Student: The target is an archaeal metal-dependent transcriptional regulator.

Target sequence: MTNPEKLHVEQKHKISTEMYLKIIFLLKEETGEDPKPVDVVKELGISKGSVSEMLKKLVDEGYIQYESYGKITLTDKGLEHAKNVVRKYLVIKHFLKDILKISPETVHDEACNLEHAFSDESIAKLNILLKLMEKGL

Starting nanobody, numbered sequentially along the chain: QVQLVESGGGLVRTGGSLRLSCAASGSKVLIDYRKWYRQAPGLQREWIATIDTDGTVDYASSVEGRFTGSRENEETVYLYLNNLEPEDTAVYYCEVLLDFLQRSYWGQGTQVTVSS

The predicted pose of the binder on its target:
Amino acid sequence: MTNPEKLHVEQKHKISTEMYLKIIFLLKEETGEDPKPVDVVKELGISKGSVSEMLKKLVDEGYIQYESYGKITLTDKGLEHAKNVVRKYLVIKHFLKDILKISPETVHDEACNLEHAFSDESIAKLNILLKLMEKGL
Amino acid sequence: QVQLVESGGGLVRTGGSLRLSCAASGSKVLIDYRKWYRQAPGLQREWIATIDTDGTVDYASSVEGRFTGSRENEETVYLYLNNLEPEDTAVYYCEVLLDFLQRSYWGQGTQVTVSS
């Protein structure tokens, strides 16, 4: 059994890692430019100090390449993680919007929260179920 | 870096029809909502329709049944304006709302003028 306090700390780091990698990925994809720390500060709405601290951790963990005041690039490891988070978001959004009929203004926020809670296995099984429902079971 | 271009506006007689288009370019758009608005002189901007990435359309009650929205592809959506009346005279605007980043981009608008 995992110690509840240790699990809480590990979950916070996992969620922060996923949030940062997703935002770095999406900023590159939707603007065409590798983001800078100021872009991450703007998107996450958190302090420059917190962003700076986390970016250092992500470099140390092999997720990004970054030099002070430079552009942030994802490593292959970082890119794989970011794409996996986006995939989870898409599956969860489809479920909330099209099956549960959750209102559009709520779906984005709920899917963004839930993307961190679902395992790869759970997402894969949910996606299979959704495809069966589209075919009428 | 998303760029929006509305087109298809013009002068038309009462009872006529127009097709407006909204094309987004400039980056890879993953998921977006296309929203149509209009603004007549001296009035507030009015939401008309929202077109989801999958082509699902929600309409304002003021235009439902007369206007039809559709999505041609990831870049281009249309708004078909049928049975136009002088009260439909306005500048028609398209908004792209990016789903992931929750950012909006607007076009410059296209004028629709309906004459008696």

Tutor: Every structure and binding outcome here is a computed prediction, and nothing has been measured.

Student: What does the first trial, D99->N in the binder's CDR3, do?

Tutor: Predicted affinity decreases. Neither the starting design nor this variant settles into a reliable pose, so there are no contacts to explain why. The starting design remains the current lead.

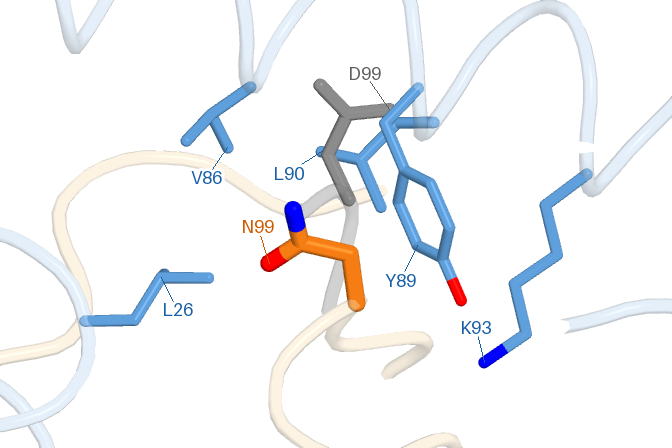
D99->N near target Y89 and K93, with the old binder laid onto the new pose; in close-ups, the old side chain is gray, the new one orange and target residues blue. Here and below, any dashes link polar atoms that lie close in one sampled model; only those that persist from model to model count as bonds in the text.

Student: And R103->Y, also in CDR3?

Tutor: It is a poorer predicted binder. An aromatic ring replaces a positive charge, but the pose stays uncertain and the cause is unclear.

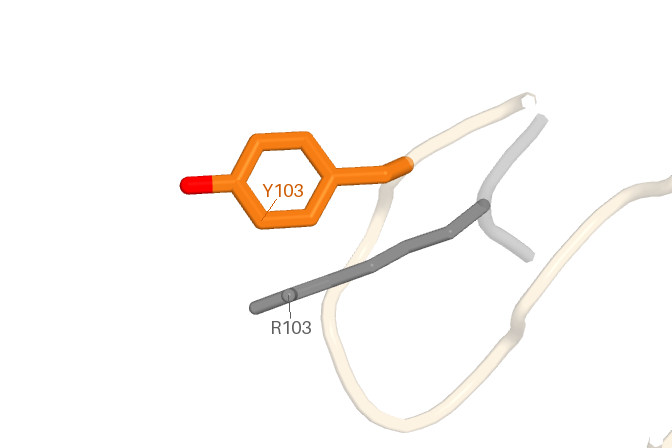
R103->Y, with the old binder laid onto the new pose and no target residue close enough to draw.

Student: What about L101->E in the same loop?

Tutor: That is expected to hurt. It trades a hydrophobic side chain for an acid, again with no dependable pose to interpret.

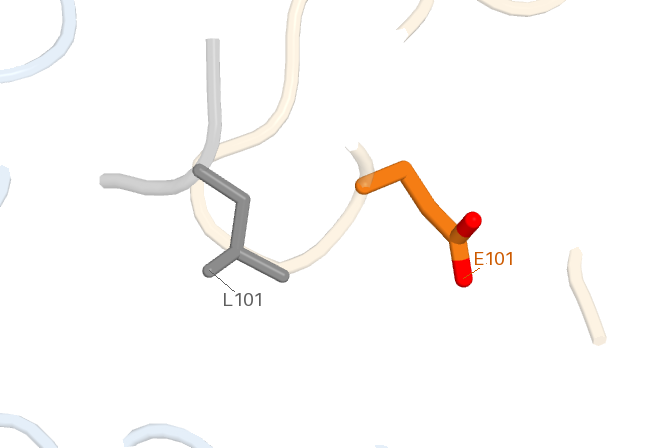
L101->E, with the old binder laid onto the new pose and no target residue within drawing range.

Student: How does L30->F in CDR1 fare?

Tutor: Predicted binding is weaker. The side chain stays hydrophobic and grows larger, but the binder's placement is still too uncertain to offer a reason.

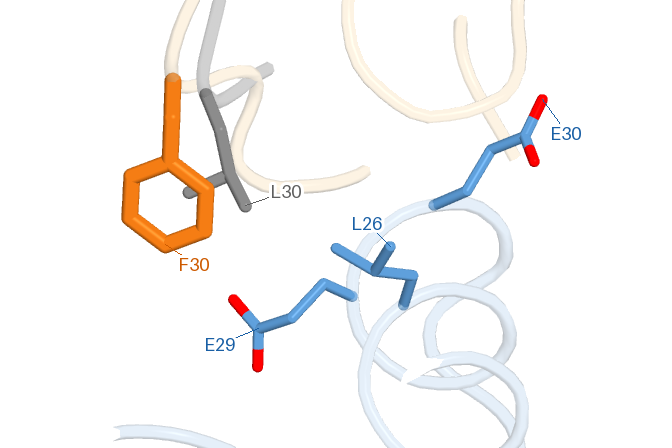
L30->F beside target L26, E29 and E30.

Student: Next is R34->M, in CDR1.

Tutor: Predicted affinity increases, and this becomes the current lead. A credible pose now appears, although M34 makes no consistent contact with the target. The benefit may be indirect, perhaps because a neutral side chain supports the binding loops better than arginine does.

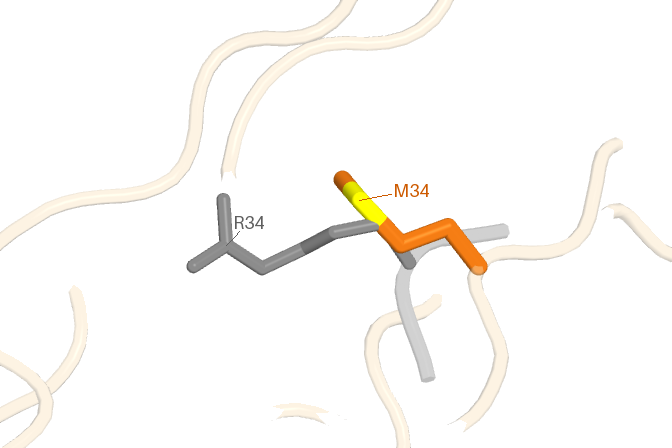
R34->M, with no target residue near enough to be shown.

Student: With M34 in place, what does F100->K in CDR3 do?

Tutor: Predicted binding is much weaker. In the current lead, F100 rests against target L26, V86, Y89 and L90, and its backbone hydrogen-bonds to target H108. With lysine, the pose becomes unreliable. That largely hydrophobic patch probably suits a ring far better than a charge that must give up its surrounding water.

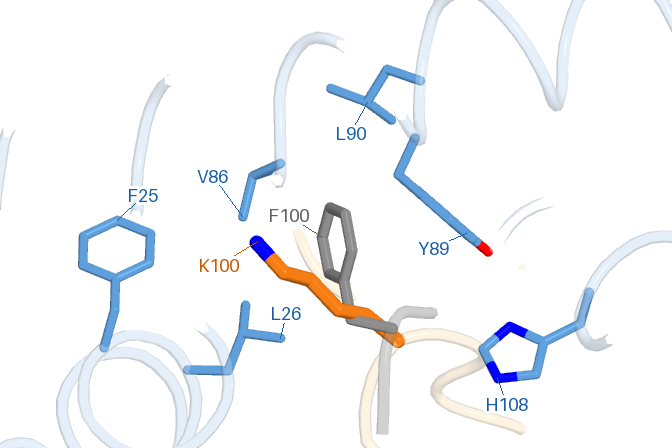
F100->K near target L26, V86, Y89 and L90, with the variant laid onto the earlier design's pose.

Student: And K28->H in CDR1?

Tutor: This variant is a poorer predicted binder. The binder's K28 only grazes target E29 and G32, yet histidine leaves no trustworthy pose. Lysine's charge may suit the acidic neighbor, but such light contact explains little.

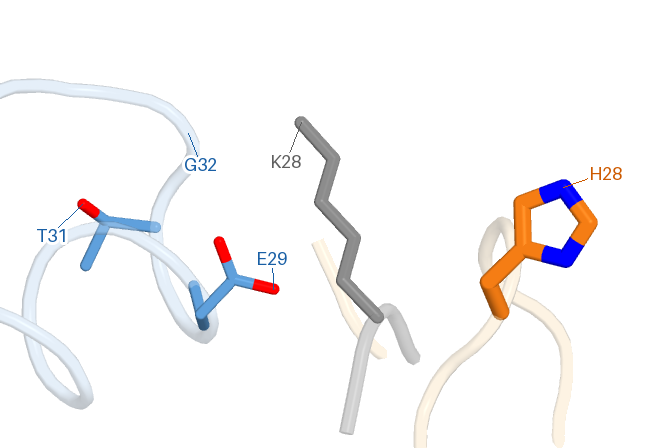
K28->H near target E29, T31 and G32, with the variant laid onto the earlier design's pose.

Student: What happens with L101->K?

Tutor: Predicted affinity decreases sharply. L101 nestles against target L26, L27, E30 and E43, and with lysine the pose is no longer well defined. The glutamates might seem to invite a positive charge, but covering the leucines with something nonpolar appears to matter more.

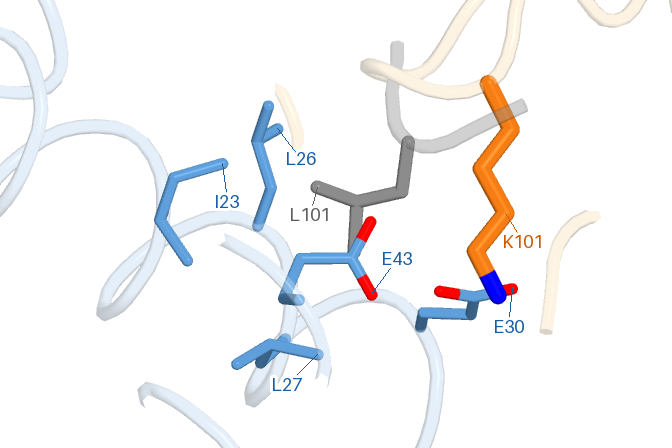
L101->K among target I23, L26, L27, E30 and E43.

Student: How about D99->Y?

Tutor: It is expected to hurt a great deal. D99 lies against target Y89, hydrogen-bonds to it and forms a salt bridge with target K93. The tyrosine variant has no convincing pose. Its ring may be too bulky for a spot that suits a compact polar group.

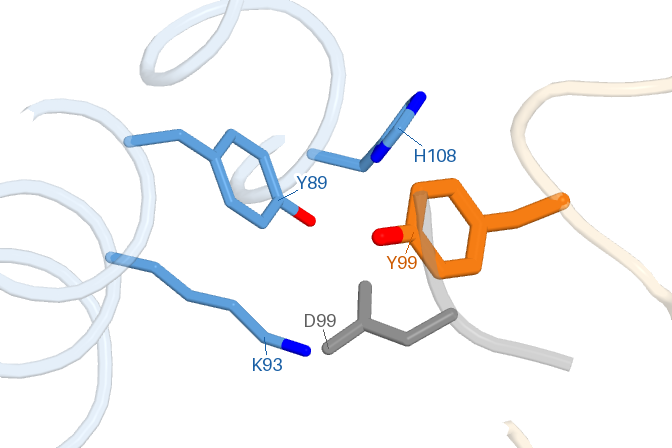
D99->Y near target Y89, K93 and H108, with the variant laid onto the earlier design's pose.

Student: And D99->E?

Tutor: Predicted affinity is essentially unchanged, so the current lead keeps D99. The longer acid retains the salt bridge to target K93 but loses the contacts with target Y89, which suggests that those are dispensable.

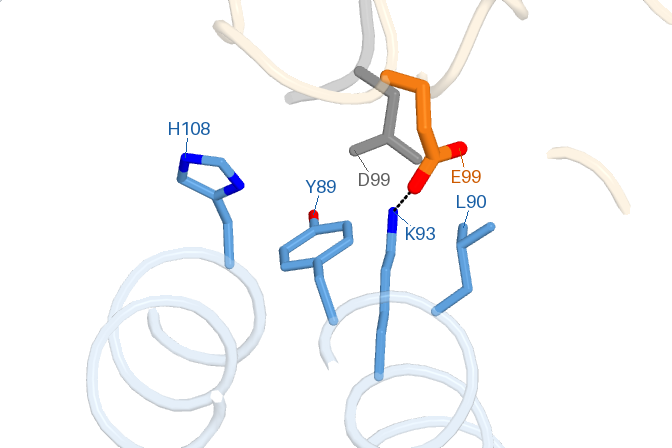
D99->E beside target Y89, L90, K93 and H108.

Student: What does L101->F do?

Tutor: Predicted binding is stronger, and the mutation joins M34 in the current lead. Phenylalanine meets the same target residues as leucine, L26, L27, E30 and E43, and its broader face probably covers them more fully. Elsewhere, the binder's K28 gains a backbone hydrogen bond with target E29, its L30 settles against target L90, and its D32 forms a salt bridge with target K97.

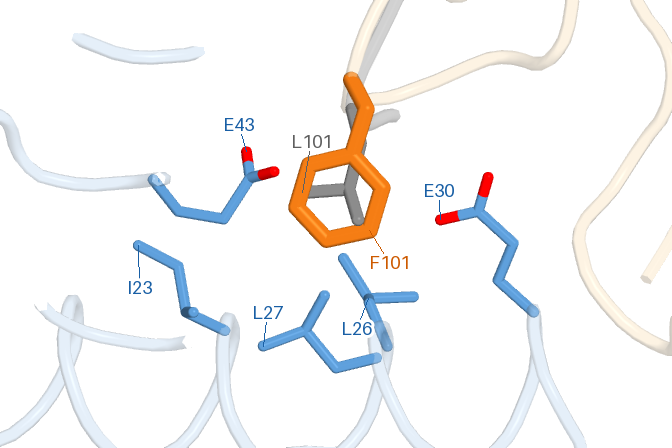
L101->F among target I23, L26, L27, E30 and E43.

Student: Next door, what about F100->Y?

Tutor: It is about as good a predicted binder, and F100 stays. Tyrosine keeps the packing against target L26, V86, Y89 and L90, as well as the backbone bond to target H108. The ring seems to do the work, while the hydroxyl is merely tolerated.

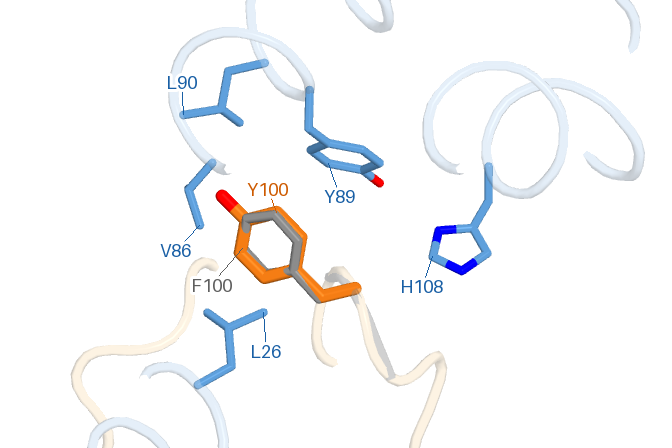
F100->Y against target L26, V86, Y89, L90 and H108.

Student: And the same swap at the next position, F101->Y?

Tutor: Here predicted affinity decreases steeply. The packing of F101 against target L26, L27, E30 and E43 gives way to an uncertain pose. The hydroxyl may lack room or a hydrogen-bond partner. Together with the glutamate and lysine results, this suggests that position 101 needs a wholly nonpolar side chain.

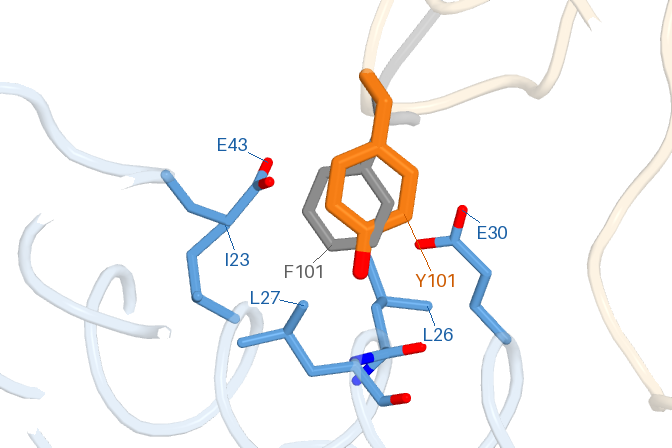
F101->Y near target I23, L26, L27, E30 and E43.

Student: Back in CDR1, how does L30->E fare?

Tutor: It is expected to hurt. The binder's L30 sits snugly against target L90, whereas glutamate only brushes it, probably because a charge is a poor partner for leucine. Hydrogen bonds from binder K28 to target E29 and from binder Y105 to target E30 also disappear. New packing of F101 against target I23 and R103 against target E30 apparently does not compensate.

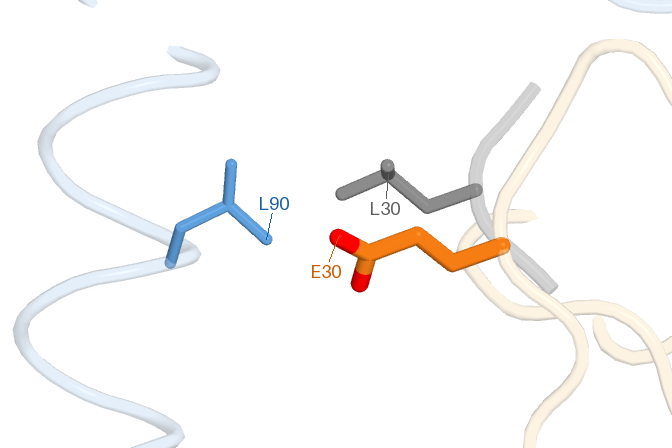
L30->E beside target L90.

Student: What does D99->N do now, with M34 and F101 present?

Tutor: Predicted affinity increases greatly, making this the current lead. D99 has a salt bridge with target K93, a hydrogen bond to target Y89 and packing against both; N99 simply hydrogen-bonds to K93. Contacts also shift around target E29, which loses binder K28 and V29 but gains a hydrogen bond from binder S27. The binder's framework residue V2 now lies against target E30, with a hydrogen bond between their backbones.

The neutral amide may allow a better overall seating while still holding the lysine. The same mutation lowers predicted affinity in the starting design, so its value depends on the rest of the binder.

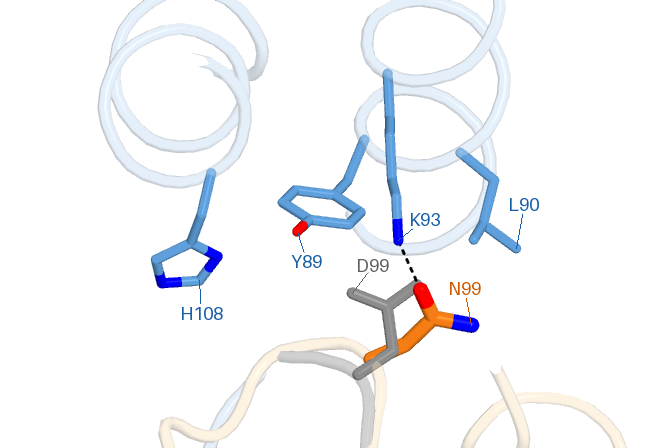
D99->N beside target Y89, L90, K93 and H108.

Student: From there, what about N99->G?

Tutor: That gives a far poorer predicted binder, with no reliable pose. Glycine removes the side chain that hydrogen-bonds to target K93, and it may also make CDR3 too flexible to hold the neighboring rings in place.

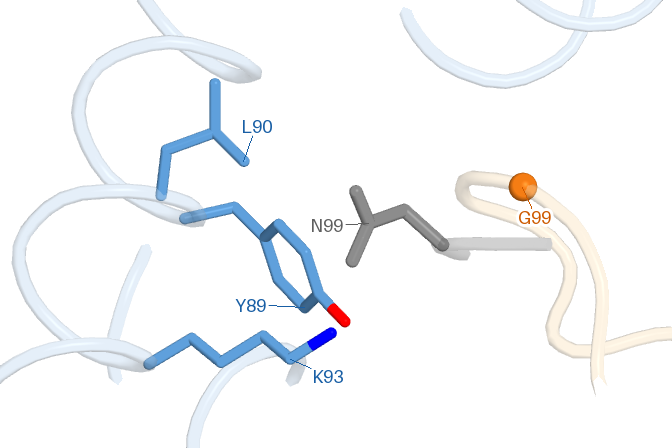
N99->G near target Y89, L90 and K93.

Student: How does S27->R in CDR1 turn out?

Tutor: Predicted binding is far weaker. S27 tucks against target E29 and hydrogen-bonds to it, while arginine leaves the pose in doubt. Although the charges are complementary, the long side chain may not fit at such close quarters.

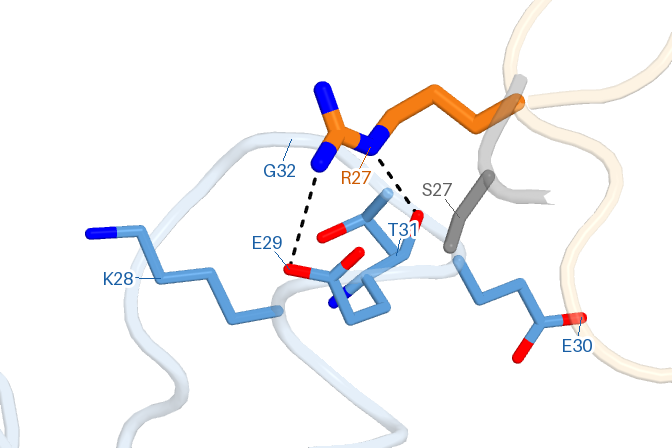
S27->R near target K28, E29, E30, T31 and G32.

Student: And S27->N?

Tutor: Predicted affinity hardly moves, so S27 stays. Asparagine preserves both the hydrogen bond and the packing with target E29, consistent with a preference for small polar side chains. Binder Q1 gains contact with target T31, and binder V29 with target V86 and L90, without a clear benefit.

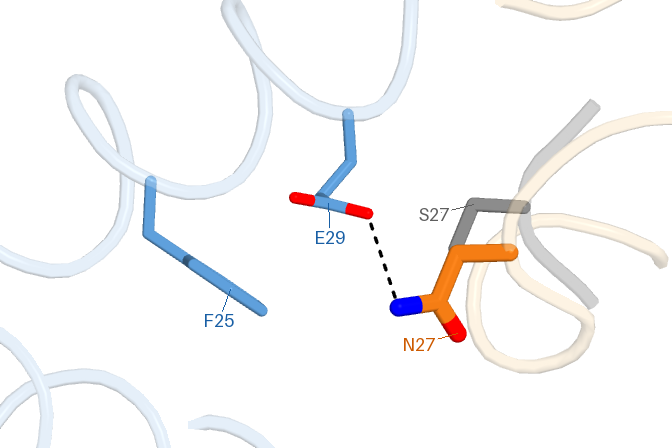
S27->N beside target F25 and E29.

Student: Which design is best overall?

Tutor: The one carrying R34->M, L101->F and D99->N. Its predicted binding is much stronger than the starting design's, though confidence in the modelled interface is only moderate.

Final sequence: QVQLVESGGGLVRTGGSLRLSCAASGSKVLIDYMKWYRQAPGLQREWIATIDTDGTVDYASSVEGRFTGSRENEETVYLYLNNLEPEDTAVYYCEVLLNFFQRSYWGQGTQVTVSS

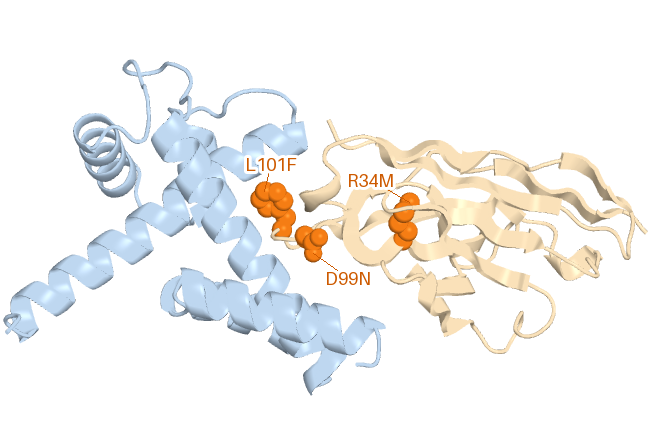
The final complex, with the target pale blue, the binder pale orange and side chains that differ from the start as orange spheres.

Student: So what does this target want from a binder?

Tutor: The predictions favor adjacent aromatic rings in CDR3 against a mostly helical surface. Binder position 100 covers target L26, V86, Y89 and L90, and accepts phenylalanine or tyrosine. Position 101 covers target L26, L27, E30 and E43, and does best with phenylalanine. With that ring and the apparently indirect help of M34 in place, position 99 favors asparagine facing target K93.

Around this core, the predictions favor serine or asparagine at binder position 27, next to target E29, and keeping binder L30, which ends up against target E29 and E30. In the final model, binder R103 forms salt bridges with target E30 and E43, and binder Y105 and V2 also hold target E30. Binder D32 and D52 pair with target K93 and K97 respectively, although D52 sits near the like-charged target D98. Most of these outer contacts are not probed individually, so their importance is less certain.

The predictions argue against lysine at binder position 100, a charge or hydroxyl at 101, tyrosine or glycine at 99, arginine at 27, histidine at 28 and glutamate at 30. Even beside the target's glutamates, they favor a side chain that fits over one that merely brings the opposite charge.